Mutating a minibinder against a BsuPI-related putative proteinase inhibitor

The target is a BsuPI-related putative proteinase inhibitor from Bacillaceae.

Target sequence: MKHLGLLLLLFLATACGSTQMNEDDSSKEGETAMGNGWELSAEIDEREETVDWSLTLQNTGEEALRLFFRTSQQVEVVVTAEDGEELYRYSEGMMFTQVLTEKVIQGNESHTWEGNIEKRKLDSGENKVRLSVTASEVNDEAVQEEEMTIYKTVAIE

Starting binder sequence: LKEGIHLIIIAYDRKEDLIEALDLPYFSERSLEKVSEQFGFDIEELEEVVDNLEDVSTIENDDVEMVLIRQN

In silico complex, binder last:
């Protein structure tokens, strides 16, 4: 199929890290969270009108990593002001399918969730960002949300 | 409106004979708009049901029967 090769080229071009274009690298690479066979990391990238976030779960082992979710929601992102006021929540106003879902990350592979937050919703100055994977189980063992959570600070001028 | 409550919605579509179960972890004005638009409910009627919701409530129209369940 002649068009199949063209689709592969587009896929490869997108996968070549062309989305790694950060105009402002002042954001510190986030802390990591670790569990048995996995590592979670987050990045915050301040753009002109948005703050772009990403959350990467790396399978650090050879065996498949199985995540179970109670709904189709797989991430939560909450931004609070220094005084504790909640400024942004990813799930605000969203509807998720009420179904048990599974995500499988093959050995030595990773999965990345991404999104953006309009700067107008945030405070000038420091904002506290909480990023979580909402899985209820990893490899048939229950996990608490805090175990799969990264905290970052982003300063908005 | 009670913002920030966690709801489960179970909606029965009479025409398609299908049940849809939805999770709304943070109910807001935007949630009212989306639910009203998706299921064809009057937004003010829906808001009244949510505002008076304790544990479980129902609302229906010609096409849809919907149960709203409050989570903690």
């Amino acid at each position: 199929m002649k068009h199949l090769g063209l689709l592969l080229l587009l896929f490869l071009a997108t996968a070549c890290g062309s989305t790694q274009m950060n105009e402002d690298d002042s954001s510190k690479e986030g802390e990591t969270a670790m569990g048995n066979g996995w590592e979670l990391s987050a990045e915050i990238d301040e753009r002109e009108e948005t703050v772009d976030w990403s959350l990467t779960l790396q399978n650090t082992g050879e065996e498949a990593l199985r995540l179970f979710f109670r709904t189709s929601q797989q991430v939560e992102v909450v931004v609070t002001a220094e005084d504790g006021e909640e400024l942004y929540r990813y799930s605000e106003g969203m509807m998720f399918t009420q179904v048990l879902t599974e995500k499988v990350i093959q050995g030595n592979e990773s999965h990345t969730w991404e999104g953006n937050i309009e700067k107008r919703k945030l405070d000038s100055g420091e904002n506290k960002v909480r990023l979580s994977v909402t899985a209820s189980e990893v490899n048939d063992e229950a996990v608490q949300e805090e175990e799969m959570t990264i905290y970052k600070t982003v300063a908005i001028e | 409106l009670k913002e920030g409550i966690h709801l489960i919605i179970i909606a029965y579509d009479r025409k398609e004979d299908l049940i849809e179960a939805l999770d709304l972890p943070y109910f807001s004005e935007r949630s009212l708009e989306k639910v009203s638009e998706q299921f064809g409910f009057d937004i003010e009627e829906l808001e009244e049901v949510v505002d008076n919701l304790e544990d479980v409530s129902t609302i229906e129209n010609d096409d849809v029967e919907m149960v709203l369940i409050r989570q903690n």

All structures and outcomes described here are computed predictions, and none has been confirmed by experiment.

The first step makes two binder mutations, Ile8His in the first strand and Leu22Phe in the second. Ile8 rests against target Gln98, while Leu22 only grazes the target from Met95 to Gln98. Put simply, the pair is predicted to make the binder stick more tightly. His8 forms a hydrogen bond to Gln98, which the isoleucine side chain cannot do, and the larger Phe22 lies against target Met95, Phe96 and Thr97. Either change could explain the gain. Both are kept in the parent, the best design so far, on which the next step builds.

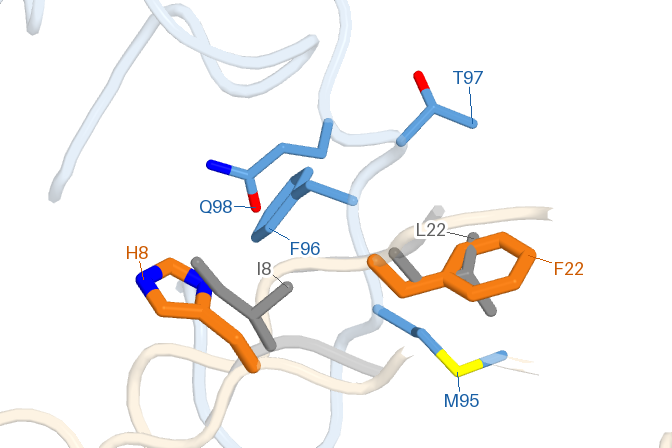
Ile8His and Leu22Phe beside target Met95, Phe96, Thr97 and Gln98, with old side chains gray, new ones orange and target residues blue. Each close-up shows one of several predicted models, with close polar atoms joined by dashes; a bond that most other predictions lack is treated as absent in the text.

Next comes Lys34Asn in the binder's first helix, where the lysine hydrogen bonds to the backbone of target Gly93. When binding is modelled, the result is a gain over the parent. Asn34 keeps that bond, and neighboring binder Val35 now meets target Met95. The shorter side chain may let the helix settle closer. Asn34 joins His8 and Phe22 in the parent.

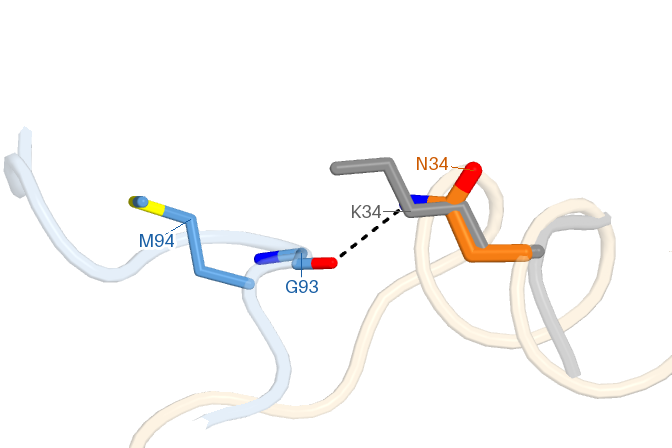
Lys34Asn with target Gly93 and Met94.

In the same helix, Ser31His replaces a serine that just brushes target Gly93. For this mutation, predicted binding is far lower. His31 touches target Glu92, Gly93 and Met94 and hydrogen bonds to the backbone of Gly93 and Met94. However, binder Tyr26 loses its contact with Glu92 and its backbone bond to Gly93, and binder Ser28 loses its hydrogen bond to Glu92. The ring seems to gain its contacts by displacing more valuable ones, and Ser31 stays.

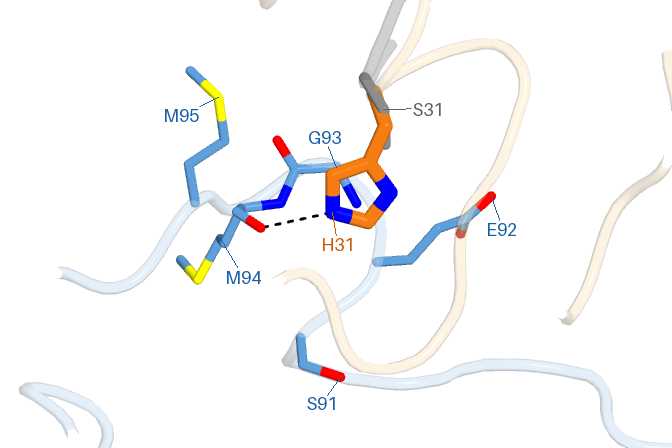
Ser31His with the target stretch from Ser91 to Met95.

Tyr26Arg and Glu54Asp both alter binder loop residues. Tyr26 lies against target Arg89 and Glu92 and shares a backbone hydrogen bond with Gly93, whereas Glu54 has no lasting contact with the target. In short, this binder is expected to stick less tightly, and neither mutation is kept. Arg26 preserves the tyrosine's contacts and adds a salt bridge to target Glu86, but it also puts a positive charge beside Arg89. Repulsion may outweigh the bridge, although an effect of Asp54, still off the interface, cannot be excluded.

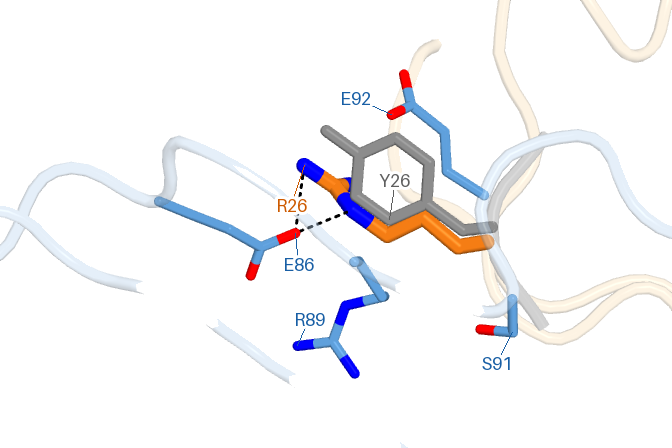
Tyr26Arg with target Glu86, Arg89, Ser91 and Glu92.

Asp23Trp changes a residue of the second strand that touches target Thr71 and pairs, backbone to backbone, with target Phe96. The computed result for binding is a large loss relative to the parent, which keeps Asp23. Trp23 retains these interactions, but binder Phe22 loses touch with Phe96. The bulky indole may disturb its neighbor's fit, though the contacts only partly explain so large a loss.

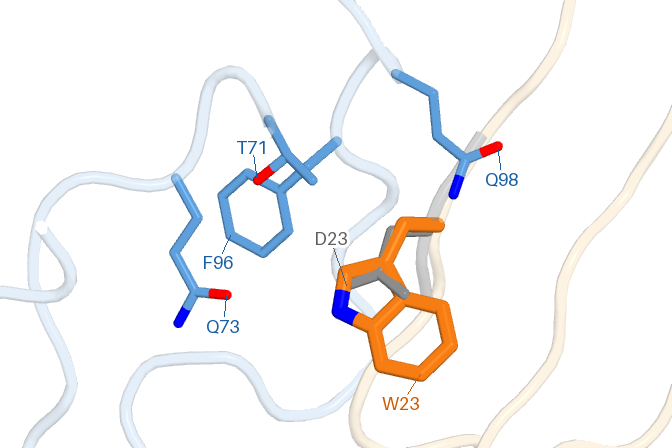
Asp23Trp with target Thr71, Gln73, Phe96 and Gln98.

Just beyond that strand, Pro25Phe replaces a loop proline that nestles against target Ser91 and Phe96. For Pro25Phe, modelled binding is much lower, and the proline stays. The variant cannot be placed reliably on the target, so its contacts are unknown. A compact, rigid proline plausibly shapes the loop and fits where a phenyl ring cannot.

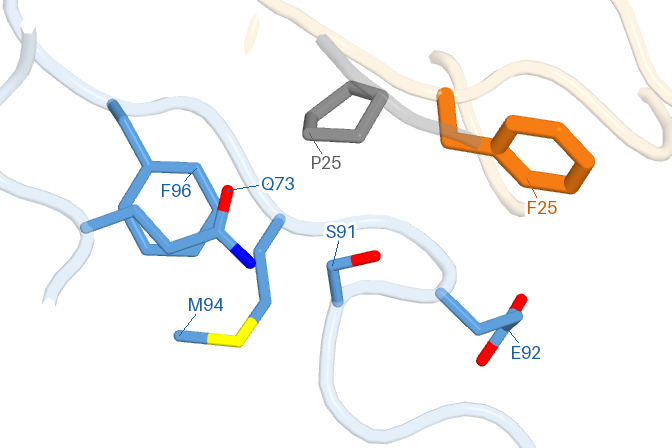
Pro25Phe overlaid on the parent's pose, near target Ser91, Glu92, Met94 and Phe96.

Asn34Phe returns to the helix residue that hydrogen bonds to the backbone of target Gly93. Put simply, the prediction is that this binder sticks far less tightly. Phe34 finds no stable contact, binder Val35 leaves target Met95, and binder Phe22 leaves target Phe96. A phenyl ring cannot replace the amide's hydrogen bond, which probably helps hold the helix in place. Asn34 is retained.

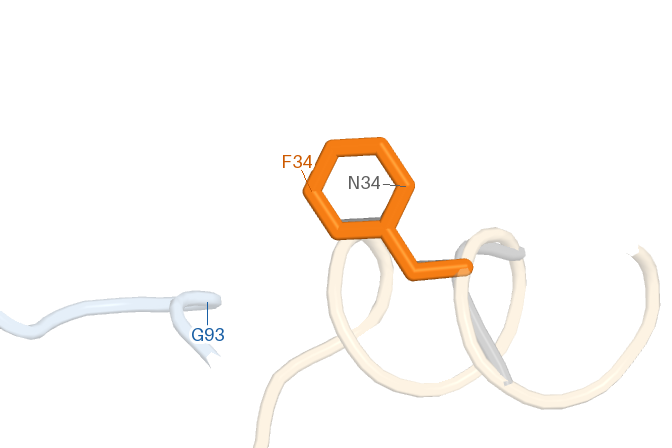
Asn34Phe near target Gly93, with the parent overlaid on the variant's pose.

The following step combines Tyr26Phe with Asn34Tyr. Both original residues hydrogen bond to target Gly93, and Tyr26 also leans on target Arg89 and Glu92. Binding, as modelled, shows a large loss against the parent, and the pair is dropped. No dependable bound arrangement emerges. An aromatic ring at binder position 34 may again be unsuitable, but its effect cannot be separated from removal of the Tyr26 hydroxyl.

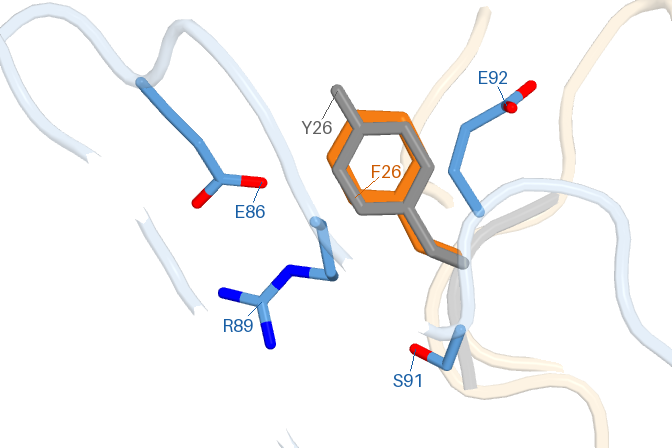
Tyr26Phe overlaid on the parent's pose, with target Glu86, Arg89, Ser91 and Glu92.

Phe22Pro substitutes the strand residue that covers target Met95, Phe96 and Thr97. For this variant, expected binding is far lower, so Phe22 remains. The binder's position on the target becomes uncertain. Proline removes the aromatic surface and a backbone NH, and it may also distort the strand beside the pairing of binder Asp23 with Phe96.

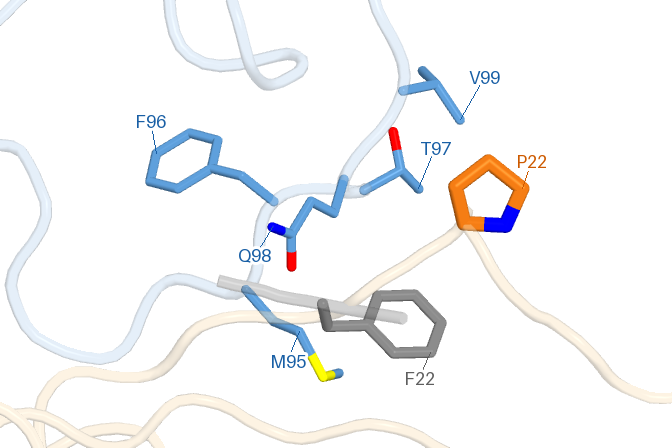
Phe22Pro overlaid on the parent's pose, with target Met95 through Val99.

Ile9Leu and Asp23Asn are made together. Ile9, in the first strand, scarcely reaches target Met95, while Asp23 touches target Thr71 and pairs with the backbone of Phe96. In plain terms, the binder is predicted to hold less tightly, and the parent is unchanged. Leu9 makes no persistent contact and Asn23 keeps those of the aspartate, but binder Phe22 slips off Phe96, as it does with Trp23. Losing the charge may subtly shift the strand, or Leu9 may alter the binder's own packing.

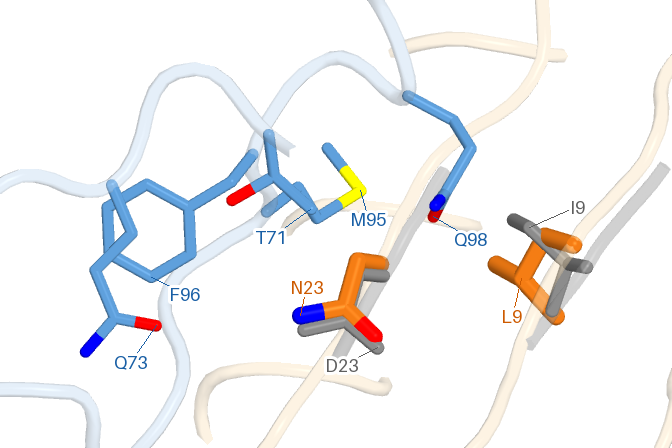
Ile9Leu and Asp23Asn with target Thr71, Gln73, Met95, Phe96 and Gln98.

Ala21Pro falls in the second strand, where the alanine shares a backbone hydrogen bond with target Gln98. The computed result for binding is approximate parity with the parent, which keeps Ala21. Pro21 maintains the bond and also rests its ring against Gln98. Since proline has no backbone NH, the bond presumably uses its carbonyl, which would help explain why it is tolerated here.

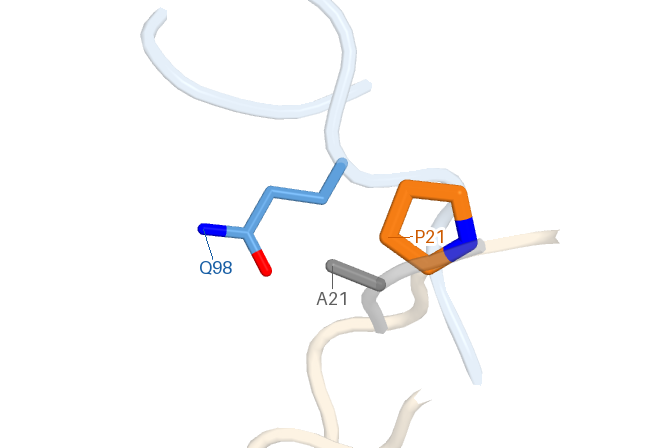
Ala21Pro with target Gln98.

Pro25Asp and Tyr26Phe change adjacent loop residues, the proline touching target Ser91 and Phe96 and the tyrosine engaging target Arg89, Glu92 and Gly93. For this pair, predicted binding is much lower, and neither is carried forward. There is no trustworthy placement from which to read contacts. Loss of the proline's rigidity would fit both this result and Pro25Phe, although Phe26 may contribute.

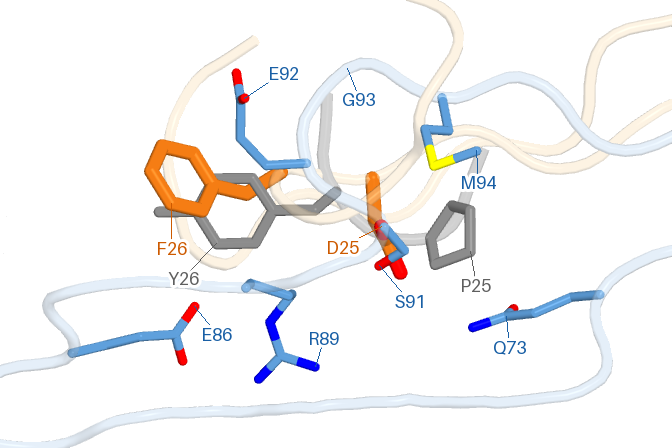
Pro25Asp and Tyr26Phe overlaid on the parent's pose, near target Arg89 and Ser91 through Met94.

Asp23Glu lengthens the strand residue beside target Thr71 and Phe96, while Ser31Arg enlarges the helix residue that skims target Gly93. Put simply, the two are expected to make the binder stick far less tightly, and both are set aside. How the variant would sit is unresolved. Crowding is a reasonable guess, since larger residues at each position also fare poorly when tried alone.

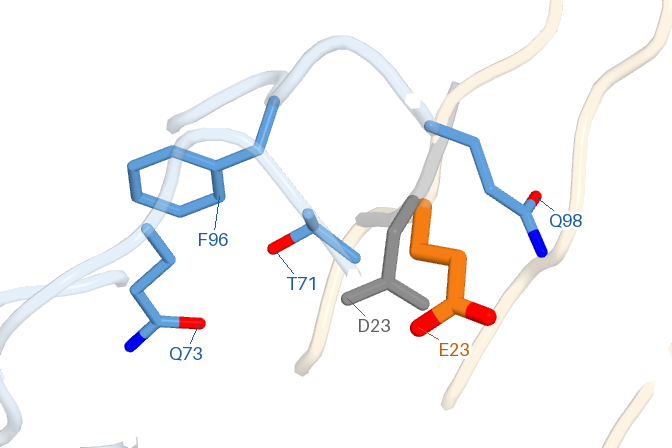
Asp23Glu overlaid on the parent's pose, with target Thr71, Gln73, Phe96 and Gln98.

Ser28Leu replaces a loop serine that touches target Glu92 and hydrogen bonds to it. When binding is modelled, the result is a large loss relative to the parent, and Ser28 stays. The variant has no well-defined position on the target. Leucine would put a bulky nonpolar group beside a carboxylate, where a small hydroxyl is probably the better partner.

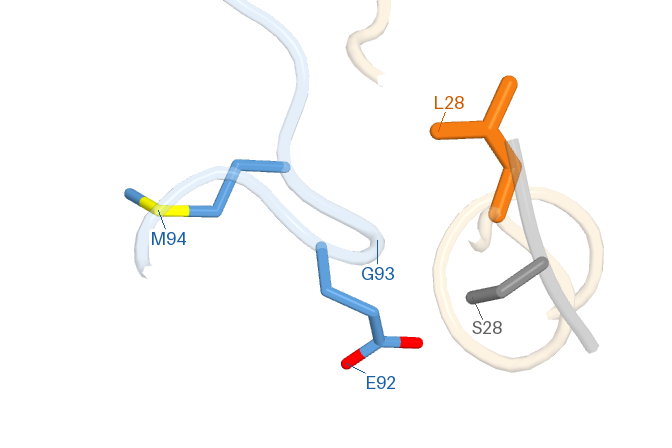
Ser28Leu overlaid on the parent's pose, with target Glu92, Gly93 and Met94.

Tyr26Phe and Ser28Ala each remove a hydroxyl from the loop, one from the ring against target Arg89 and one from the serine bonded to target Glu92. For this combination, computed binding is far lower, and it is discarded. Again the complex cannot be modelled with confidence. Because alanine adds no bulk, the result suggests that the serine's hydrogen bond matters. Yet Tyr26Phe is present too, and none of its pairings isolates its effect.

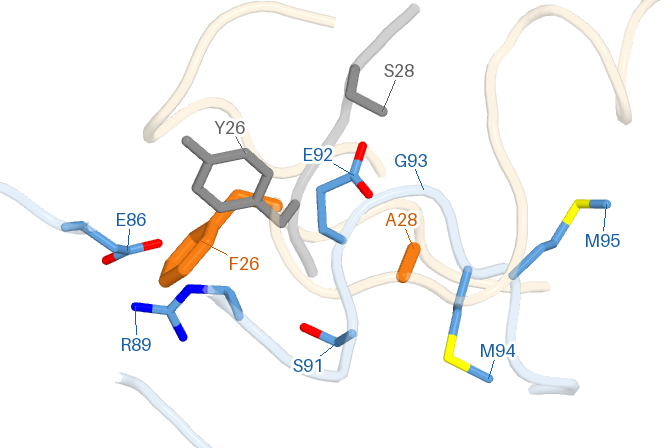
Tyr26Phe and Ser28Ala overlaid on the parent's pose, with target Glu86, Arg89 and Ser91 through Met95.

Phe22Met exchanges the ring lying on target Met95, Phe96 and Thr97 for a flexible hydrophobic chain. In short, this binder is predicted to stick much less tightly, and Phe22 is kept. Its placement is too uncertain to assign contacts. Hydrophobicity alone seems insufficient here, and a broad, flat ring may be what fits, consistent with the marginal contact of the original leucine.

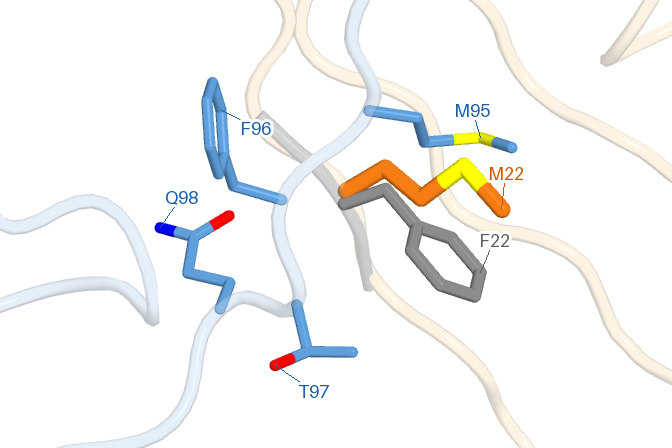
Phe22Met overlaid on the parent's pose, with target Met95 through Gln98.

Tyr26Pro is paired with Gln38His. Tyr26 contacts target Arg89 and Glu92 and the backbone of Gly93, while Gln38, in the first helix, lightly touches target Met95. Modelled binding shows a loss relative to the parent, so neither is adopted. Pro26 retains only the Arg89 contact, while His38 settles against Met95 and binder Arg30 against Glu92. These additions apparently fail to repay the lost backbone bond, which may need the NH that proline lacks, though the two mutations are not tested separately.

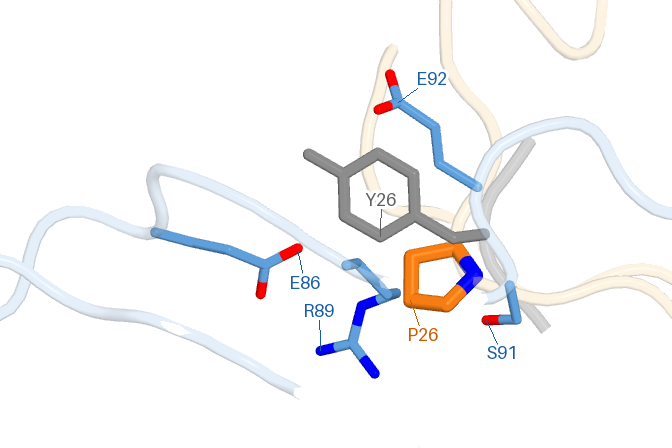
Tyr26Pro with target Glu86, Arg89, Ser91 and Glu92.

The best design overall is therefore the parent formed in the second step, carrying Ile8His, Leu22Phe and Lys34Asn. Its predicted binding is far better than that of the starting design, and its interface is modelled with confidence.

Final binder sequence: LKEGIHLHIIAYDRKEDLIEAFDLPYFSERSLENVSEQFGFDIEELEEVVDNLEDVSTIENDDVEMVLIRQN

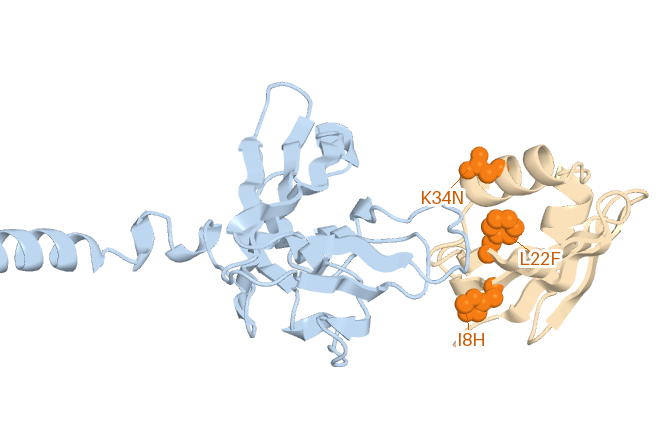
The whole final complex, with the target pale blue, the binder pale orange and the side chains from Ile8His, Leu22Phe and Lys34Asn as orange spheres.

The predictions favor a binder that follows the target loop from Ser91 to Gln98 and hydrogen bonds to its backbone. Binder positions 21, 23 and 26 pair with target Gln98, Phe96 and Gly93, respectively. Around this framework, the favored side chains are an aromatic ring at 22 over target Met95 to Thr97, alanine or proline at 21, aspartate at 23, proline at 25 and tyrosine at 26. Small polar residues suit the rest, with serine at 28 for target Glu92, asparagine at 34 for target Gly93, and serine at 31, where room appears limited. Binder Leu24 and Val35 supply nonpolar contact with target Met95, and binder His8 hydrogen bonds to target Gln98, although their separate contributions are untested.

The same predictions argue against bulk at binder positions 23, 25, 28 and 31, an aromatic ring at 34, and methionine or proline at 22. More tentatively, they disfavor a positive charge beside target Arg89 and a proline at binder position 26. Above all, they favor new contacts that leave the existing hydrogen bonds to the target loop intact.